Side-chain substitutions in a minibinder against ribosomal protein uS10

A methionine on a helix of the target, small ribosomal subunit protein uS10, offered its flexible, nonpolar side chain in the middle of a site that also included an arginine and the edge of a beta strand. A 91-residue minibinder directed at this site was varied one candidate at a time, each built on the running best and compared with it. All structures and binding outcomes described here came from a model, and none was measured.

Target sequence: MEAKIRIELVSTNYKSLERVCEEIKEVARKSGVNIIGPIPLPTKRLKITTRKSPCGEGGKTWDRWELRIHKRIIDIPSPDERFMRRIMSITIPEDVRIAVRLP

Starting binder sequence: GEEELEAEIERLARLMRRLARENGFPLTITKEIDEDDDDDDGGVSYLYVVSFNQGGLKLSDDVIDTFLRYLFKMRRSVRLLKAARRARRRQ

This is the structural model for those sequences.
């Protein structure tokens, strides 16, 4: 079995994402499991423009919101269930999503 | 065959969705086009993405073990399906 598992970590909170990535690295170190990454992927930026207060003075006052979606990938060349179980035991913040890409 | 493997993948997806629903954690399973597959012999290659969020929920060991069992079985079926499709295209 030589196929890797690719885990994609997605979050709008950069600090939460970094913390989870560091915890996964520590689990890998303690387990002796070889991993590749975390590798940053391009940040997706979603822009939302809303009008400020209905009584807005000046006529050009707009709220601009930017949602940044940060992504990291981790490749596990020799995946096993024990390692994945330890990852799932990590306390993962609500704002971090895990996606497992099955080859 | 390929049809049996596809059915097995969908069966496992249903089992994982049911497990997630029964235990209250968000789960999404999607089929995506694998644009990064360098072994693609001119056909469209697919991969499956299992996305989940624990949401601060403490899942029991049994739930975690069952989820991982389904996940690794699904991974095996996807790999076999891709191998069968490559072999067919080379014939």

In the starting design, the binder's second strand paired with the target's strand through backbone hydrogen bonds from binder Y48, V50 and F52 to target L102, V100 and I98, respectively. Binder F52, I64, F67 and L68 gathered around the methionine, target M88. Binder D61 and D65 formed salt bridges with target R85, as binder E32 did with target R101. Farther along the binder's second helix, R75 lay where the two ends of the target chain met.

The first candidate carried Q54H, in the loop after the binder's second strand, and the substitution was predicted to be tolerated. Histidine kept the hydrogen bond that glutamine had made to the backbone of target M88 and also rested against target I92. The added contact brought no clear benefit, and the starting design remained the running best.

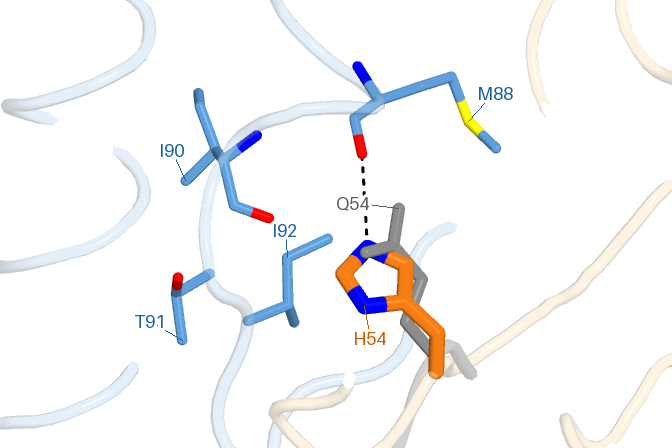
Binder Q54H beside target M88, I90, T91 and I92, with the old side chain in gray, the new one in orange and target residues in blue. These views use one predicted model apiece and draw its polar contacts as dashes; only those that persist from model to model count as bonds in the text.

N53W+R75I, which altered the second strand and second helix, was predicted to diminish binding. Binder N53 had hydrogen-bonded to the backbone of target E94 and V96, while binder R75 had bonded to the backbone of target A3 and lain against I5 and L102. The model could not place this candidate reliably, so its new contacts were unknown. Loss of polar anchoring was a plausible cause, but neither substitution could be blamed alone.

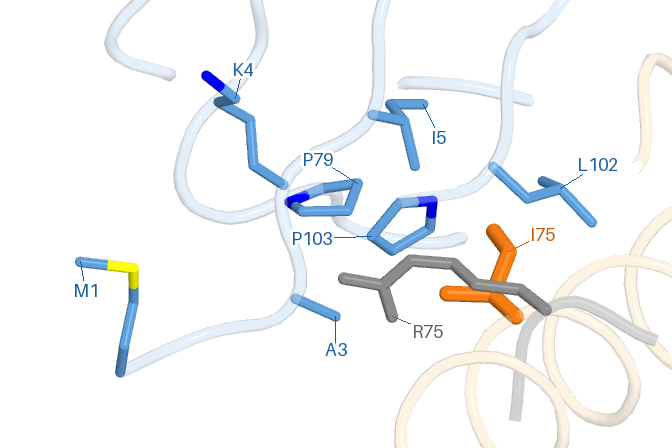
Binder R75I, with target residues including A3, I5 and L102.

With G56V+R75V, the binder was far less likely to bind, by the model. Binder G56, in the loop, had only grazed target I92, and again no dependable arrangement of the complex emerged. Valine restricts a backbone more than glycine does and lacks arginine's hydrogen-bonding groups, so either change might have been responsible.

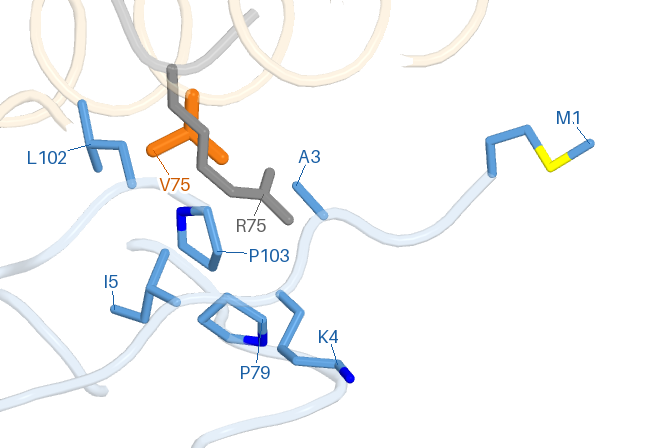
Binder R75V, shown with target A3, I5, L102 and P103.

Y48A, in the second strand, left predicted affinity about the same. The backbone hydrogen bond to target L102 gave way to slight contact with V100 and R101, and binder V50 and F52 lost their strand-pairing bonds too. Binder S51 left target A99, whereas binder V49 gained contact with it and binder R75 reached target P103. These rearrangements did not readily explain the neutral result, and tyrosine was retained.

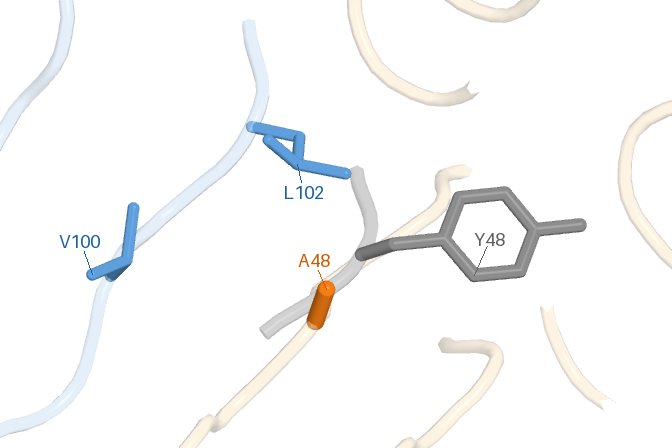
Binder Y48A next to target V100 and L102.

The neighboring substitution V49S was predicted to be tolerated, without any gain. Valine had brushed target A99, V100 and R101, and serine stayed loosely near V100 and R101. A side chain so lightly engaged probably had little to lose by becoming smaller and polar.

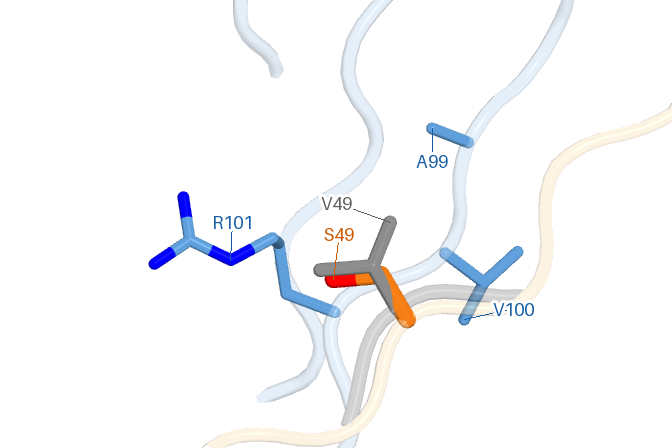
Binder V49S opposite target A99, V100 and R101.

Q54L, in the binder's loop, was predicted to boost binding. Leucine gave up the hydrogen bond to the backbone of target M88 and made only glancing contact with M88 and I92. Binder N53 also lost its bond to target V96, and binder R79 eased away from target P103. Leucine may have suited the nonpolar surroundings, although the contacts did not account for the gain. This candidate became the running best.

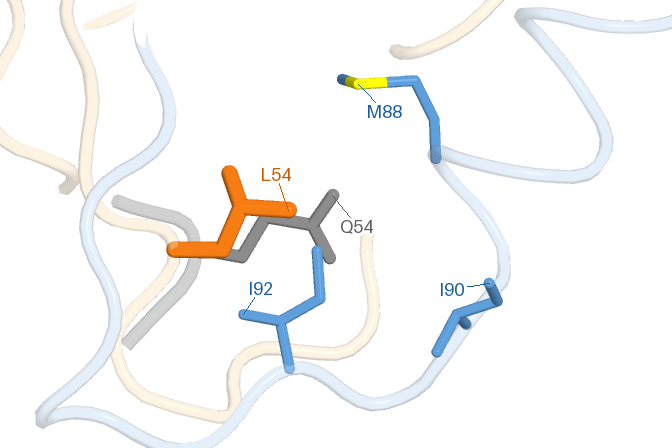
Binder Q54L near target M88, I90 and I92.

Next came P26S, in the binder's first strand, and predicted affinity was higher. Proline had made no lasting contact with the target, whereas serine formed a hydrogen bond to target R97. That bond may have helped, as may the removal of proline, which lacks a backbone NH and often fits strands poorly. S26 was carried forward with L54.

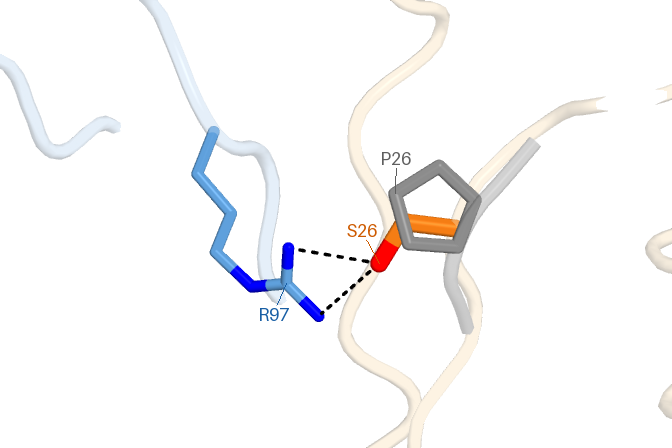
Binder P26S and target R97.

The loop substitution G55V was predicted to be severely damaging. Glycine had scarcely met target E94, while valine pressed against P93 and E94. Binder F52 and L54 also gained contact with target V100 and M88, respectively. More contact therefore did not mean a better design. The loop may have needed a backbone conformation that is easy for glycine and strained for a branched residue.

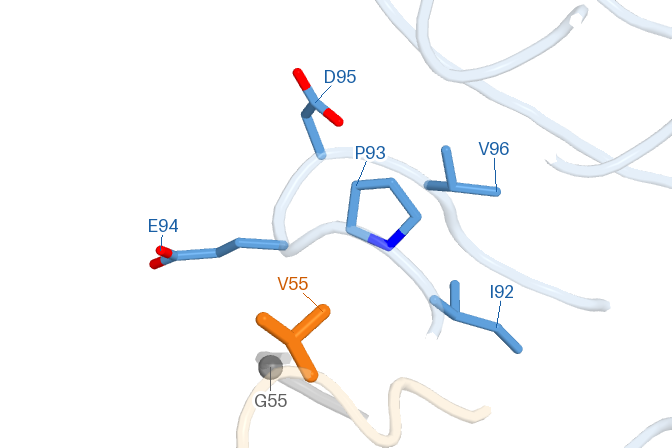
Binder G55V alongside the target segment from I92 to V96.

S51Y+K58Y lowered predicted affinity. In the second strand, binder S51 had hydrogen-bonded to target R97, and tyrosine lay against R97 and A99 without that bonding. In the loop, binder K58 had skimmed target S89, and its replacement found no stable partner. The lost polar interaction may have outweighed new packing by binder V49, F52 and L54, but the substitutions were not tested separately.

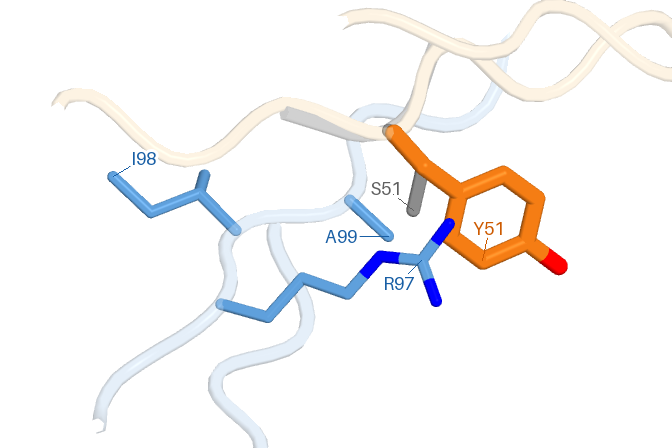
Binder S51Y across from target R97, I98 and A99.

The candidate bearing F52V+R79N was much less likely to bind, by the model. Valine preserved the backbone pairing with target I98 but lost the packing that phenylalanine had made against I98 and M88. Binder position 79, in the second helix, touched target A3 and P103 only lightly before and after. A side chain too short to fill the space at position 52 was a reasonable inference, though a cost from R79N could not be excluded.

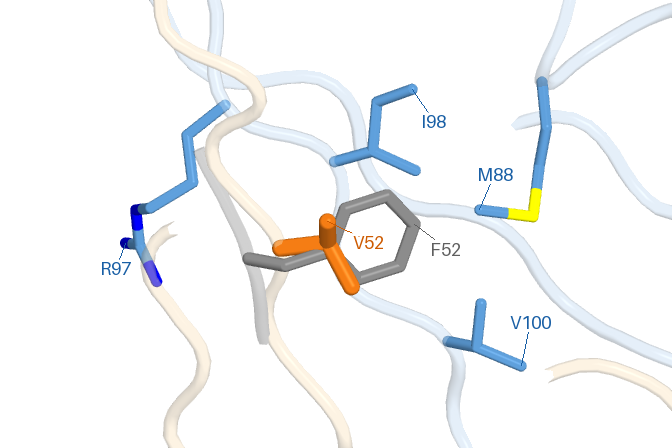
Binder F52V among target M88, R97, I98 and V100.

F52M+R75H was predicted to be highly advantageous. Methionine kept both the backbone pairing and the packing with target I98, though not the contact with M88. Histidine exchanged arginine's hydrogen bond to the backbone of target A3 for one to the backbone of P103, and nestled against A3, L102 and P103. Binder L47 and V49 gained contact with target P103 and R101, respectively, while binder positions 72 and 75 both left target I5. A closer fit around the target's C-terminus may have contributed, but the credit belonged to the pair, and both entered the running best.

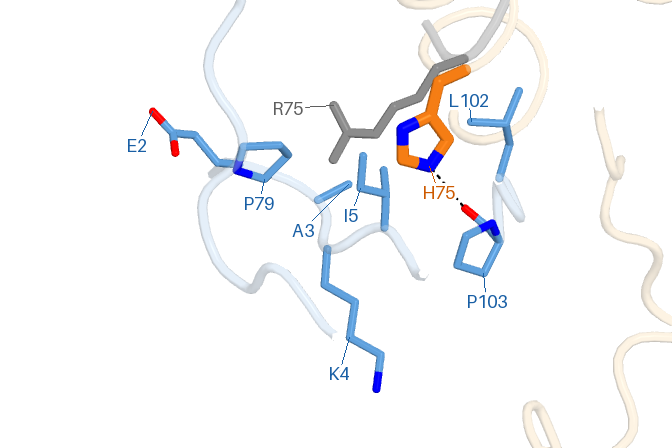
Binder R75H, with target residues including A3, I5, L102 and P103.

S26W made little difference to predicted binding. In the running best, binder S26 now only grazed target R97. Tryptophan made no persistent contact, and binder S51 lost its hydrogen bond to R97. This suggested that the earlier gain at position 26 owed more to removing proline than to serine's hydrogen bond. Serine stayed in place.

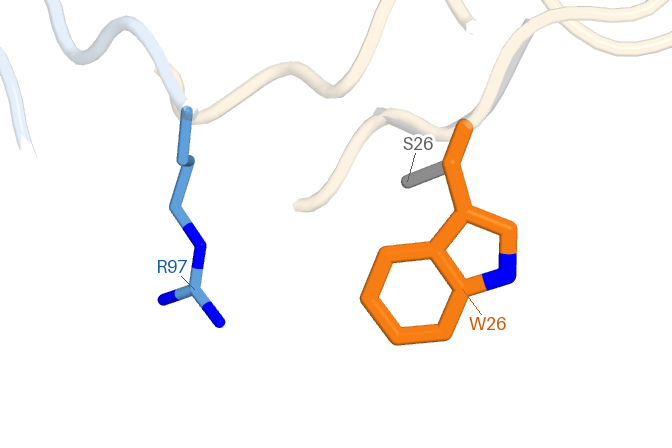
Binder S26W, shown with target R97.

In the binder's first helix, L5D was predicted to be tolerated. Neither leucine nor aspartate had a sustained contact with the target, which probably explained why a new charge mattered so little. The substitution was not kept.

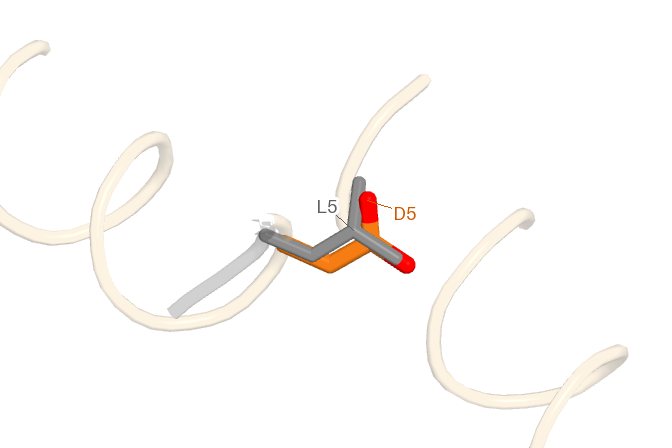
Binder L5D, with no target residue near enough to be drawn.

Predicted affinity fell sharply with V50A+H75F. Alanine maintained the backbone bond to target V100. Phenylalanine still lay against target A3, L102 and P103, but its ring could not reproduce histidine's hydrogen bond. New contacts from binder Y48 to target L102 and from binder F72 to target I5 did not compensate. The missing bond was one possible cause, and the loss of valine, a good strand former, was another.

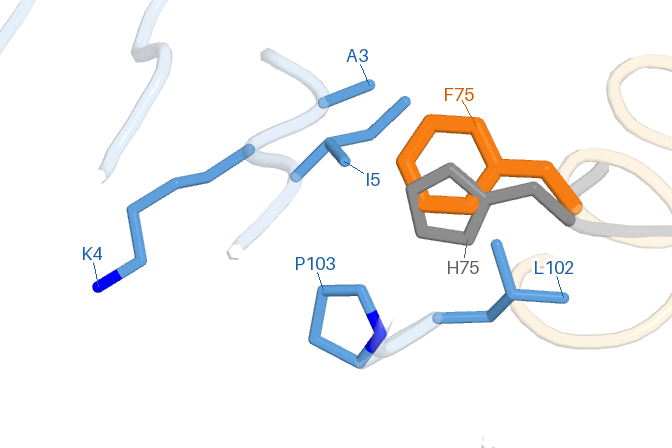
Binder H75F beside target A3, K4, I5, L102 and P103.

M52Q, made alone, was predicted to diminish binding greatly. Methionine had packed against target I98, whereas the glutamine candidate could not be positioned with any certainty. The two side chains have similar length, so the result pointed to polarity: an amide is costly to bury among nonpolar groups unless it finds hydrogen-bonding partners.

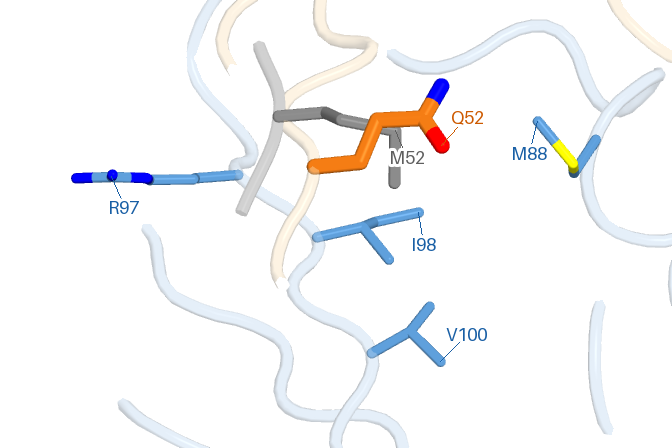
Binder M52Q, shown with target M88, R97, I98 and V100.

L54F+L68G made the binder far less likely to bind, by the model. Phenylalanine settled against target I92, but binder G56 lost a backbone hydrogen bond that it had by then formed with that residue. In the second helix, glycine gave up leucine's packing against target M84 and R85, and binder D61 lost its salt bridge to R85. Binder M52 and L71 gained contact with target M88 and M84, respectively. Glycine probably left a cavity and weakened the helix, although the loop change may also have contributed.

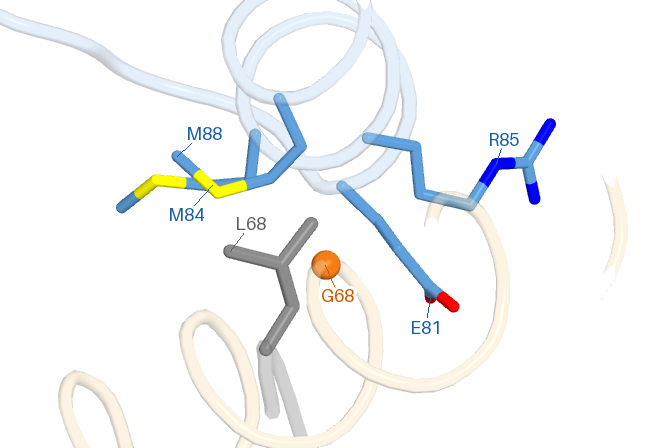
Binder L68G facing target E81, M84, R85 and M88.

E32D, in the first strand, left predicted affinity essentially unchanged. Aspartate, though shorter than glutamate by a methylene group, preserved the salt bridge to target R101, perhaps because the long arginine side chain could adjust. The running best kept glutamate.

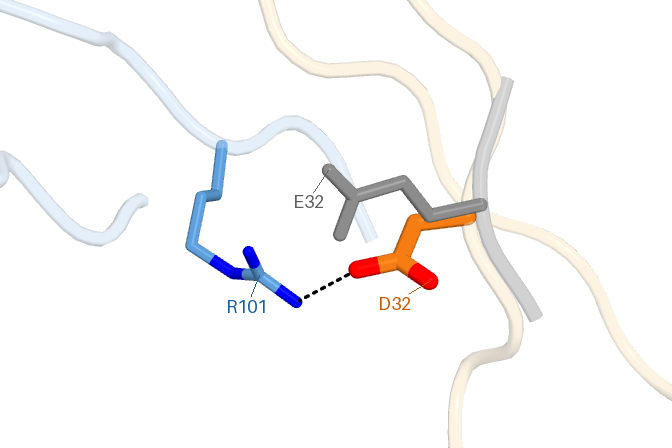
Binder E32D and target R101.

The best design overall carried P26S+F52M+Q54L+R75H. Its predicted binding was far better than that of the starting design, and its interface was modelled with confidence.

Final binder sequence: GEEELEAEIERLARLMRRLARENGFSLTITKEIDEDDDDDDGGVSYLYVVSMNLGGLKLSDDVIDTFLRYLFKMHRSVRLLKAARRARRRQ

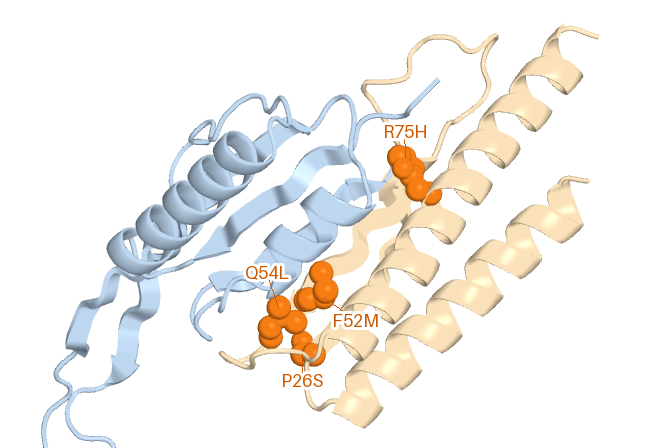
The final complex, with the target in pale blue, the binder in pale orange and side chains that differ from the start as orange spheres.

Taken together, the predictions favored a binder that paired its backbone at positions 48, 50 and 52 with target L102, V100 and I98, and laid nonpolar helix residues alongside. Binder I64, F67, L68 and F72 covered the patch around target M84 and M88, while binder L71 and M74 met target L102. Acidic residues at binder positions 61 and 65 faced target R85, and either acid at binder position 32 served for target R101. The best combination had a long, nonpolar methionine at binder position 52 and a histidine at 75 that could both pack and hydrogen-bond. The binder also fared better with leucine at 54, glycine at 55 and serine or tryptophan in place of proline at 26.

The clearest things to avoid in the binder were a polar amide at 52 and valine at 55. With less certainty, because the changes came in pairs, the predictions also disfavored a short side chain at 52, purely nonpolar residues at 75, glycine at 68, and large aromatics in place of the hydrogen-bonding S51 and N53.